User: How does an antibody grip a site where greasy side chains lie among charged ones and exposed loop backbone? It has to cover the former without leaving the polar groups stranded. The target is the C-terminal helicase domain of TGBp1, a movement and silencing protein of Potato virus X.

Target sequence: ETSFRVPRKVADLIAGCGFDFETNSQEEGHLEITGIFKGPLLGKVIAIDEESETTLSRHGVEFVKPCQVTGLELKVVTIVSAAPIEEIGQSTAFYNAITRSKGLTYVRAGT

Starting antibody Fv: VH: EVQLVQSGAEVKKPGSSVKVSCKASGGNFSRYGISWVRQAPGQGLEWMGVILLFVEKENYAQKFQGRVTITADESTSTAYMELSSLRSEDTAVYYCARGGRSGYYLDYWGQGTLVTVSS VL: NFMLTQPHSVSESPGKTVTISCTRSSGSIGDDYVQWYQQRPGSAPTTVIYEDSKRPSGVPDRFSGSIDSSSNSASLTISGLKTEDEADYYCQSNEPFKPNLVFGGGTKLTVL

Structure prediction before any mutation:
């Protein structure tokens, strides 16, 4: 799949996870991957598993699921998962969430 | 090199307001956050709030909620902190400091601005 | 919300090693990154440790940071103490998921 909006750093991550994905965007973007608690949750917060939903709800954090942002283009996205990046890179939920980004992308993953 | 230069010292009366400026140079101003931290004489560092320019969002410490306003002018690369309803315990050195894009640490600090509140 | 508690002061002789503690009152110290700042008298703070244990460029490797989950604390360790290390030291973390910073009360290091 080819995008005109997804930044190159995100497209490279997606391709490295084994998805067939390219971008024509000239934006390098910003991509940061840290632990689930390591830093503020910026922009649109997307939880991609039930454990992360529970954790965010426990802390009073507003979030959405990937299905709630289908087709949207978002300047700043934070993806939250309880699973480590190696595991979430294979999930459709992750793919659907991270491809919403057209600028700044934060991944808060398990360890 | 990144530099943060603050406005000069001020003497204010109780009940008034103060607005301190913080001009950033040597970087992309809109890609970072600016925090404000104060230090009363002989006391420790106290975080007041932040403006996250890249997401256009402000957050304030609860202690200062309702009295502090943090703004920025991207065209001049300048952040501002305004503290209202000043009391004598607001006498302090006020620092601006740049945070990284992750928002959890400060990497460059301004020189500080002494604000003295006295009758 | 939580507090970070530091000893009010520590002292040690040149050439020796000092450790400054930073204990978190609630929640886990390991959940959020810990930074350390040095402030010499009359000067603005400067960063000596960020992200628990990383040193900015120009900070000597005799400065180190660590996390101890069992005591729910972070530590700044300065080995080979020099008189120039005499300063106030602050730890800092953040509220979970928020850009809100939390500073410790500060520790005055005296090098005698």
């Amino acid at each position: 799949e080819t995008s005109f909006r997804v930044p190159r750093k995100v497209a490279d991550l997606i391709a490295g996870c084994g998805f067939d994905f390219e971008t024509n965007s000239q934006e390098e973007g910003h991509l940061e991957i840290t632990g689930i608690f390591k830093g503020p949750l910026l922009g649109k917060v997307i939880a991609i598993d039930e454990e992360s939903e529970t954790t965010l709800s426990r802390h009073g954090v507003e979030f959405v699921k990937p299905c709630q942002v289908t087709g949207l283009e978002l300047k700043v996205v934070t993806i939250v998962s309880a699973a480590p990046i190696e595991e979430i890179g294979q999930s459709t939920a992750f793919y659907n969430a991270i491809t919403r980004s057209k600028g700044l992308t934060y991944v808060r993953a398990g360890t | 090199e990144v530099q943060l230069v603050q406005s000069g010292a001020e003497v204010k009366k109780p009940g008034s307001s103060v607005k301190v400026s913080c001009k950033a140079s040597g970087g992309n101003f809109s890609r970072y956050g600016i925090s404000w931290v104060r230090q009363a004489p002989g006391q420790g560092l106290e975080w007041m709030g932040v403006i996250l320019l890249f997401v256009e969002k402000e957050n304030y410490a609860q202690k200062f909620q309702g009295r502090v306003t943090i703004t920025a002018d991207e065209s001049t690369s300048t952040a501002y902190m305004e503290l209202s309803s000043l009391r004598s315990e607001d006498t302090a050195v006020y620092y601006c400091a740049r945070g990284g894009r992750s928002g959890y640490y400060l990497d460059y600090w301004g020189q500080g601005t002494l604000v003295t509140v006295s009758s | 919300n939580f507090m970070l508690t530091q000893p009010h002061s520590v002292s040690e002789s040149p050439g020796k090693t000092v450790t400054i503690s930073c204990t978190r009152s609630s929640g886990s110290i390991g959940d959020d990154y810990v930074q350390w700042y040095q402030q010499r008298p009359g000067s603005a703070p400067t960063t000596v440790i960020y992200e628990d244990s990383k040193r900015p460029s120009g900070v000597p490797d005799r400065f180190s940071g660590s996390i101890d989950s069992s005591s729910n604390s972070a530590s700044l360790t300065i080995s080979g103490l020099k008189t120039e290390d005499e300063a106030d030291y602050y730890c800092q973390s953040n509220e979970p998921f928020k850009p809100n910073l939390v500073f410790g009360g500060g520790t005055k290091l005296t090098v005698l």

Advisor: That depends on the shape of each side chain as well as its chemistry. Nothing here comes from an assay: all structures and binding effects are predictions. H: and L: mark the antibody's heavy and light chains, and unprefixed residues belong to the target. Numbering runs sequentially along each chain.

User: L:Phe97, in CDR-L3, sits against Phe37, Leu41, Leu56, His59 and Val61, and its backbone hydrogen-bonds to that of Leu41. Does mutating L:phenylalanine 97 to asparagine help or harm binding?

Advisor: It harms predicted binding greatly. The variant has no reliable pose, so its contacts are unknown. A small polar amide is probably a poor substitute for a ring in this largely hydrophobic pocket. The starting design remains the parent.

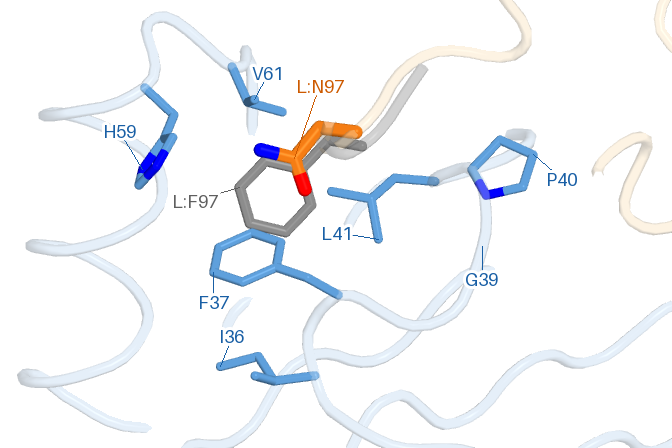
L:phenylalanine 97 to asparagine, with the old side chain gray, the new one orange, and target residues, including Phe37, Leu41 and His59, blue. Only one of the repeated predictions is pictured each time, with dashes for its possible hydrogen bonds; the text follows the consensus of the predictions, so the two can differ.

User: L:Asp31, in CDR-L1, rests against Phe37. Is the L:aspartate 31 to glycine variant worse than the parent?

Advisor: No, their predicted binding is comparable. Glycine only grazes Phe37 and Lys38, which suggests that the aspartate's contact contributes little. The parent stays.

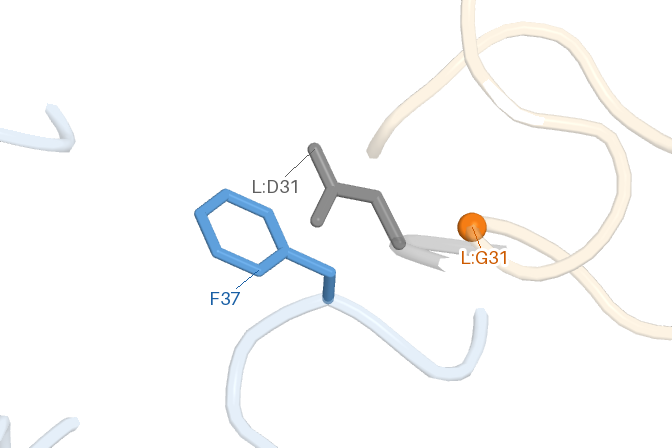
L:aspartate 31 to glycine, beside Phe37.

User: L:Pro99, in CDR-L3, lies against Pro40. What's the verdict on L:proline 99 to isoleucine?

Advisor: Indifferent: no real change is predicted, so it is not kept. Isoleucine still covers Pro40. H:Val55 gains Leu42 and Leu104 and H:Ser102 reaches Pro40, while H:Phe54 leaves Leu104 and H:Arg101 loses its backbone hydrogen bond to Tyr106. These shifts may cancel out.

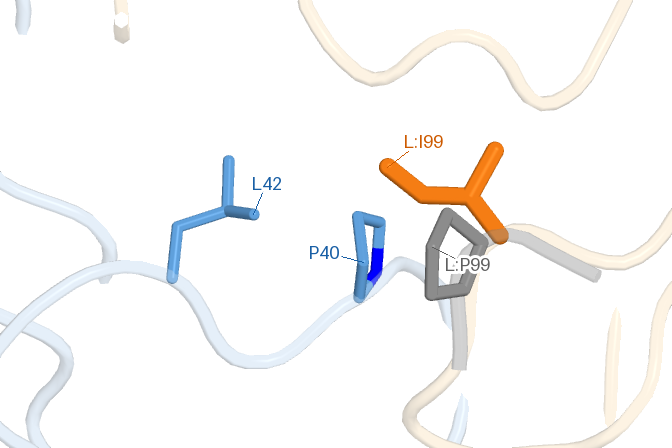
L:proline 99 to isoleucine, with Pro40 and Leu42.

User: H:Ser102, in CDR-H3, hydrogen-bonds to Glu32. What's the effect of H:serine 102 to tyrosine?

Advisor: Negative, and strongly so in the prediction. No dependable pose emerges, so the cause is uncertain, but a bulky ring may not fit where serine does. The parent stays.

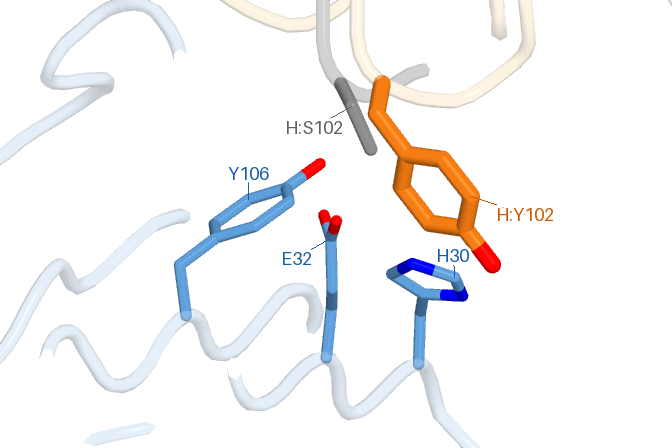
H:serine 102 to tyrosine, near His30, Glu32 and Tyr106.

User: Its neighbor H:Arg101 touches His30 and makes a backbone hydrogen bond to Tyr106. Would H:arginine 101 to leucine bind better or worse than the parent?

Advisor: Better, by prediction, and this variant becomes the parent. Leucine keeps both interactions and adds contact with the target's Leu104. A compact nonpolar side chain probably suits that hydrophobic strand residue better than a long, charged one.

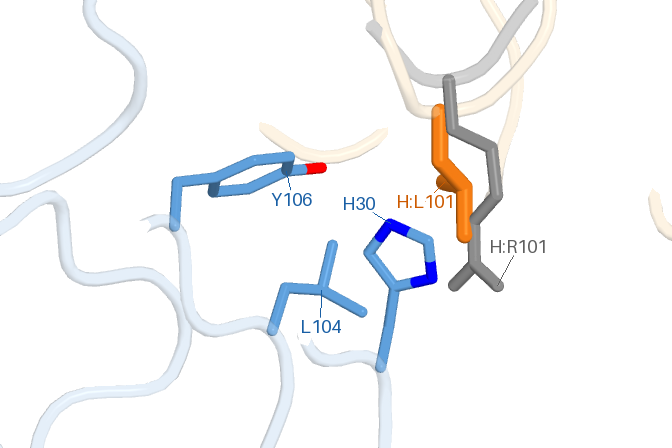
H:arginine 101 to leucine, with His30, Leu104 and Tyr106.

User: L:Asp32, in CDR-L1, only brushes Phe37 and Lys38. Tell me plainly whether L:aspartate 32 to phenylalanine helps or harms.

Advisor: It helps predicted binding and is carried forward. The new ring settles against Phe37, as does L:Pro96, while L:Asn94 hydrogen-bonds to the Phe37 backbone and H:Tyr104 meets Lys38. The hydrogen bonds from H:Leu101 to Tyr106 and H:Ser102 to Glu32 disappear, along with a salt bridge between L:Asp52 and Lys38. Enclosing Phe37 apparently outweighs those polar losses.

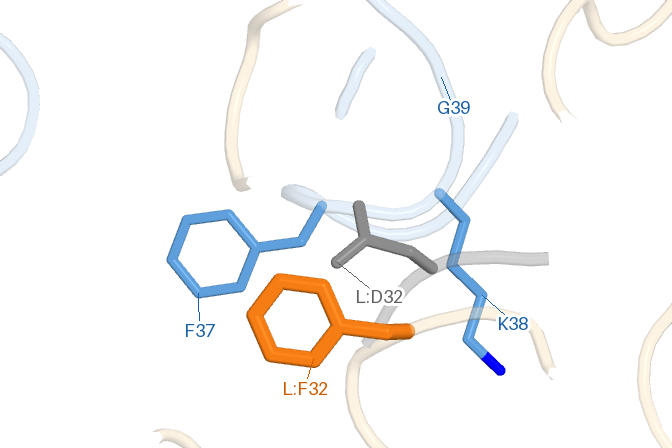
L:aspartate 32 to phenylalanine, beside Phe37, Lys38 and Gly39.

User: H:Tyr104, in CDR-H3, lies along Lys38, Gly39 and Pro40. Is H:tyrosine 104 to valine worse than the parent?

Advisor: No, they are predicted to be comparable, and tyrosine stays. Valine scarcely reaches that loop. Among other shifts, H:Phe54 trades Leu42 for Lys75 and Val76. Either the tyrosine contributes little or the rearrangement compensates.

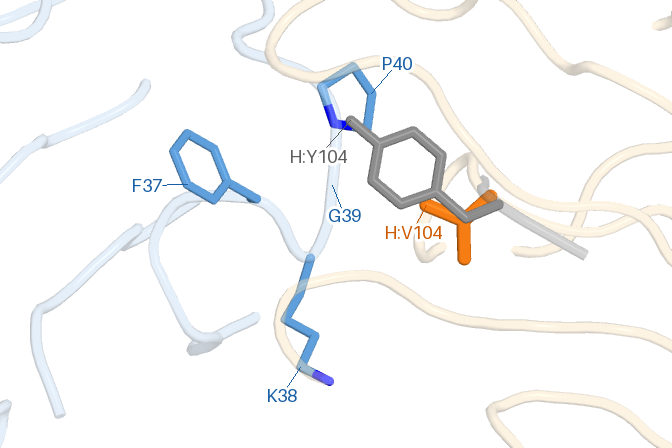
H:tyrosine 104 to valine, with the loop from Phe37 to Pro40.

User: L:Tyr33, in CDR-L1, leans on Lys38. What's the verdict on L:tyrosine 33 to tryptophan?

Advisor: Favorable: stronger predicted binding, making this the new parent. Tryptophan keeps the contact and adds a hydrogen bond to the Lys38 backbone. The indole offers a broad face for lysine's hydrocarbon stem and an NH for a carbonyl, a combination that likely explains the gain.

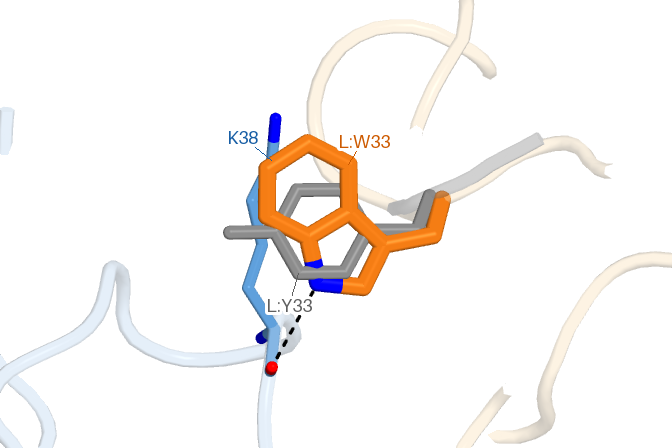
L:tyrosine 33 to tryptophan, beside Lys38.

User: In this parent, L:Phe97 touches Ile36 and Thr55 as well as its earlier partners. What does L:phenylalanine 97 to asparagine do here?

Advisor: Negative, with a large predicted loss and again no trustworthy pose. The gains elsewhere seem unable to make up for a filled pocket, so phenylalanine stays.

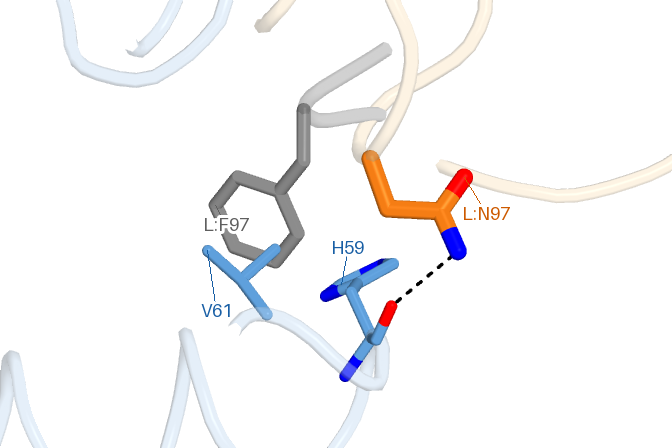
L:phenylalanine 97 to asparagine, near His59 and Val61, with the old binder laid onto the new pose.

User: H:Phe54, in CDR-H2, contacts Leu42. Would H:phenylalanine 54 to tyrosine bind better or worse?

Advisor: Far worse than the parent, by prediction, so it is dropped. Tyrosine leaves Leu42 for Lys75, Val76 and Leu104, with a backbone hydrogen bond to Lys75. Meanwhile H:Tyr104 abandons Lys38, Gly39 and Pro40 and hydrogen-bonds to Glu32. The added hydroxyl may be hard to accommodate near Leu42, displacing the heavy chain loops. New contacts need not mean a better fit.

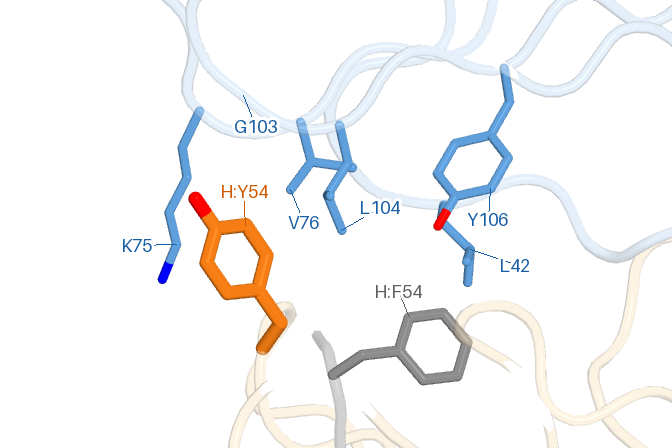
H:phenylalanine 54 to tyrosine, with Leu42, Lys75, Val76 and Leu104.

User: The parent's H:Tyr104 still covers Lys38, Gly39 and Pro40. Does H:tyrosine 104 to leucine help or harm?

Advisor: Neither, really, in the prediction. Leucine covers the same residues, suggesting that neither the ring nor its hydroxyl is essential. The parent is unchanged.

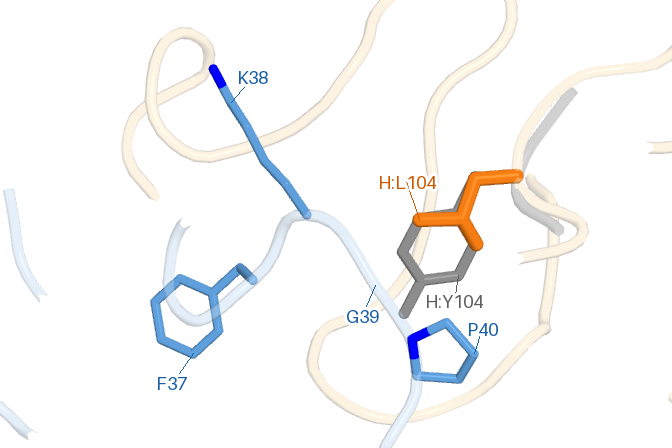
H:tyrosine 104 to leucine, alongside Lys38, Gly39 and Pro40.

User: L:Gly30, in CDR-L1, hydrogen-bonds through its backbone to Lys38. Is L:glycine 30 to aspartate worse than the parent?

Advisor: Yes, slightly worse in predicted binding, so glycine stays. The hydrogen bond survives, but no salt bridge to Lys38 appears. L:Pro99 loses Pro40, while other contacts form, including H:Phe54 with Tyr106. These mixed changes do not clearly explain the small loss.

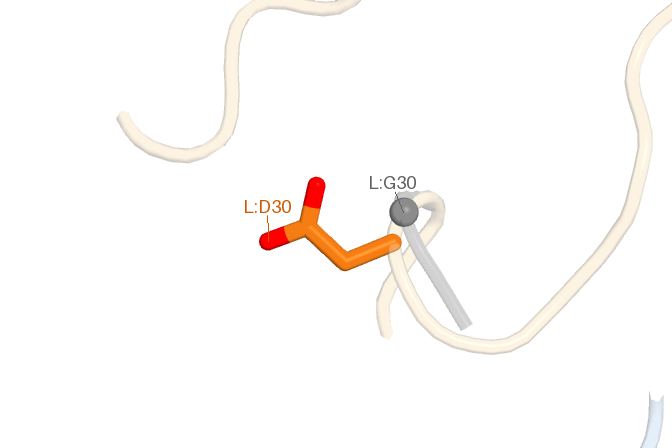
L:glycine 30 to aspartate, with no target residue close enough to be drawn.

User: L:Phe97 fills the pocket between the Phe37 loop and the helix bearing Thr55, Leu56 and His59. What's the verdict on L:phenylalanine 97 to isoleucine?

Advisor: Unfavorable: much weaker predicted binding, and it is not kept. Isoleucine retains Phe37, Leu41, Val61 and the backbone hydrogen bond, but misses Ile36 and the helix. Hydrophobicity alone seems insufficient without the ring's reach and flat shape. H:Arg31 also comes close to Lys9, possibly adding repulsion.

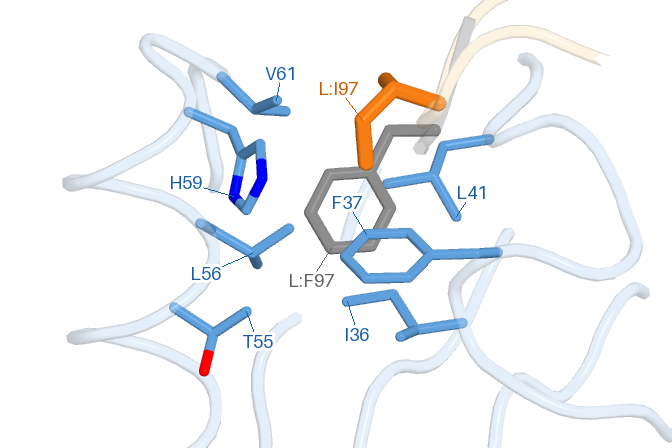
L:phenylalanine 97 to isoleucine, among Ile36, Phe37, Leu41, Thr55, Leu56, His59 and Val61.

User: L:Phe32 rests on Phe37. What's the effect of reverting L:phenylalanine 32 to aspartate?

Advisor: Negative, by a wide predicted margin. Aspartate hardly reaches Phe37 or Lys38, L:Trp33 loses its hydrogen bond, and H:Tyr104 lets go of Lys38 and Gly39. The phenylalanine, which stays, probably helps seat its neighbors against the loop.

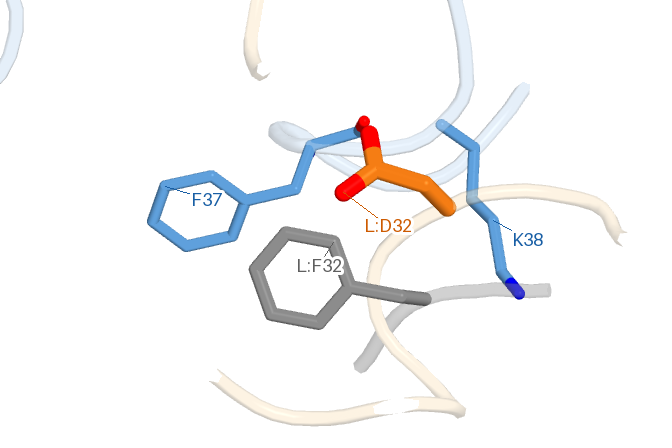
L:phenylalanine 32 to aspartate, near Phe37 and Lys38.

User: H:Arg31, in CDR-H1, has no consistent contact with the target. Would H:arginine 31 to serine bind better or worse?

Advisor: Neither; predicted binding is about the same. Serine finds no lasting partner either, as expected for a position outside the main interface. The parent stays.

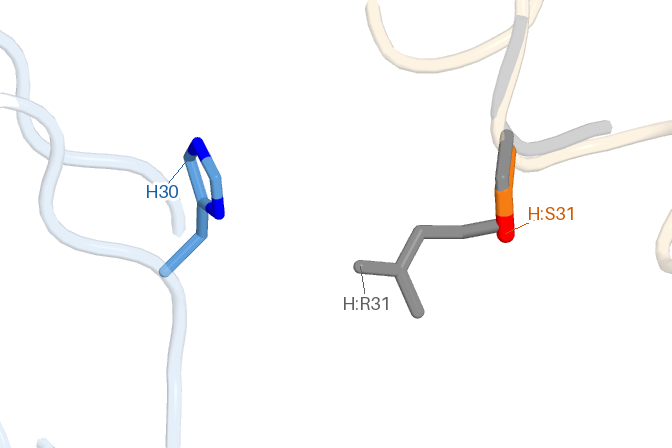
H:arginine 31 to serine, with the target's His30.

User: Back at L:Phe32 and its contact with Phe37, does L:phenylalanine 32 to methionine help or harm?

Advisor: It harms predicted binding greatly and is dropped. Methionine still touches Phe37, but L:Asn94 loses its hydrogen bond to that residue, and L:Pro96 loses Phe37 and His59. H:Leu101 does regain its bond to Tyr106. A flexible chain apparently cannot organize this cluster as a rigid ring does.

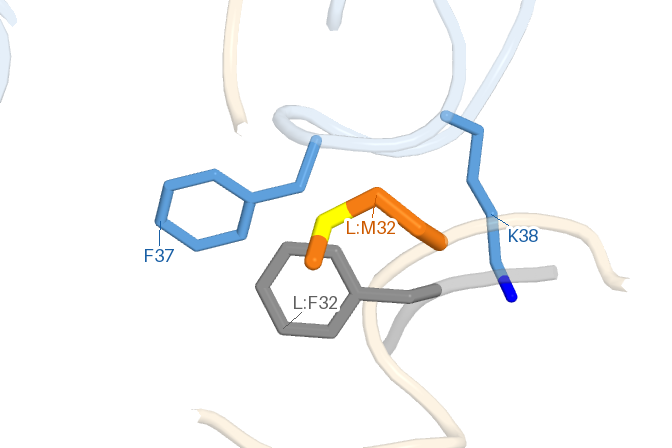
L:phenylalanine 32 to methionine, beside Phe37 and Lys38.

User: L:Pro99 sits on Pro40 in this parent too. Is L:proline 99 to asparagine worse?

Advisor: Yes, far worse by prediction, so proline stays. Asparagine makes only glancing contact with Pro40, and L:Phe97 loses its backbone hydrogen bond with Leu41. A polar, more flexible residue may both uncover Pro40 and loosen the loop that presents L:Phe97.

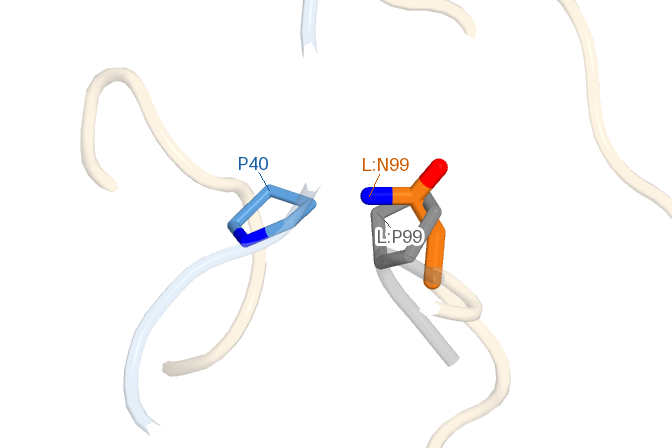
L:proline 99 to asparagine, beside Pro40.

User: Given that same contact with Pro40, what's the verdict on L:proline 99 to leucine?

Advisor: Unfavorable: weaker predicted binding, and the parent stays. Leucine still lies against Pro40, so the contacts do not explain the loss. Isoleucine is tolerated in the starting design, which argues against a strict need for proline. Side-chain shape or the different parent may matter.

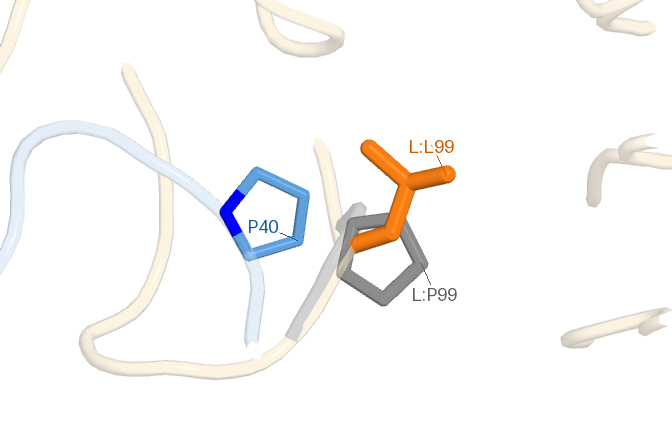
L:proline 99 to leucine, next to Pro40.

User: H:Tyr104 spans Lys38, Gly39 and Pro40. What's the effect of H:tyrosine 104 to isoleucine?

Advisor: Negative: predicted binding weakens, and tyrosine stays. Isoleucine keeps Gly39 and Pro40 but misses Lys38. CDR-H2 shifts, with H:Glu56 forming a salt bridge to Lys75 and H:Val55 leaving Val76, while CDR-L3 loses some contact with Ile36 and His59. Valine gives up similar Lys38 and CDR-L3 contacts at no predicted cost, so the CDR-H2 shift may be responsible, though the cause is unclear.

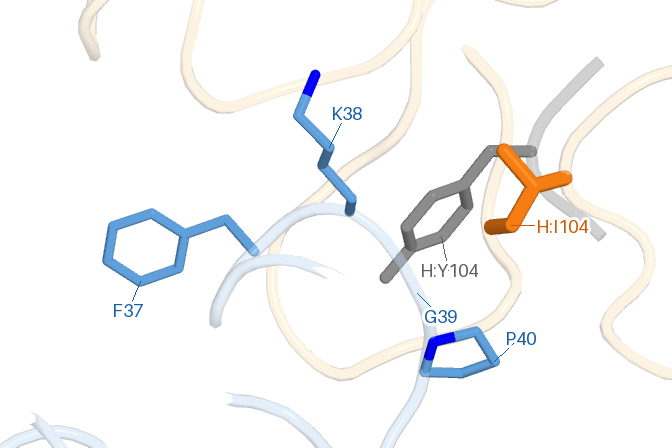
H:tyrosine 104 to isoleucine, with Phe37, Lys38, Gly39 and Pro40.

User: Which design comes out best overall?

Advisor: The one combining H:arginine 101 to leucine, L:aspartate 32 to phenylalanine and L:tyrosine 33 to tryptophan. It is predicted to bind far better than the start, with moderate confidence in the modelled interface.

Final sequence: VH: EVQLVQSGAEVKKPGSSVKVSCKASGGNFSRYGISWVRQAPGQGLEWMGVILLFVEKENYAQKFQGRVTITADESTSTAYMELSSLRSEDTAVYYCARGGLSGYYLDYWGQGTLVTVSS VL: NFMLTQPHSVSESPGKTVTISCTRSSGSIGDFWVQWYQQRPGSAPTTVIYEDSKRPSGVPDRFSGSIDSSSNSASLTISGLKTEDEADYYCQSNEPFKPNLVFGGGTKLTVL

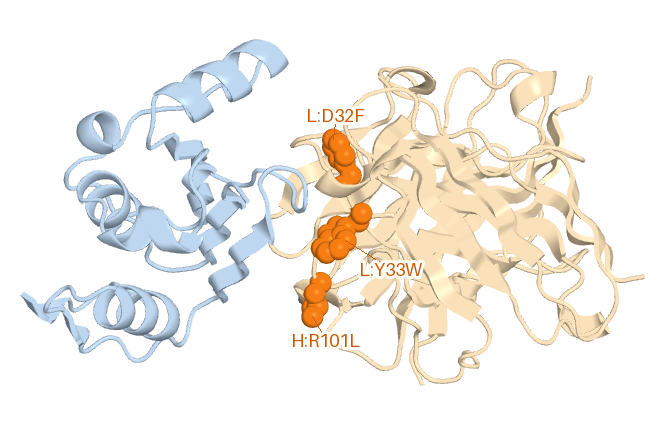
The whole final complex, with the target pale blue, the binder pale orange, and side chains that differ from the start as orange spheres.

User: What does this target want from a binder?

Advisor: The predictions favor aromatic side chains gathered around the loop from Ile36 to Leu42, supported by hydrogen bonds to its backbone. L:Phe97 is the apparent anchor, reaching across the pocket to the helix. L:Phe32 covers Phe37, with L:Asn94 and L:Pro96 alongside, and L:Trp33 both covers Lys38 and bonds to its backbone. Proline is the safest choice at L:99, against Pro40, and glycine is slightly preferred to aspartate at L:30.

On the heavy chain, the predictions favor phenylalanine at H:54, against Leu42, and a small serine over tyrosine at H:102. Leucine beats arginine at H:101, although its contacts do not persist in the final model. H:104 accepts tyrosine, leucine or valine but fares worse with isoleucine, while H:31 and L:31 tolerate the smaller residues tried.

The predictions argue against replacing the rings at L:97 and L:32, even with the nonpolar side chains tried, and against a hydroxyl on the H:54 ring or a polar amide at L:99. They favor a close fit around Phe37, even at the price of a salt bridge.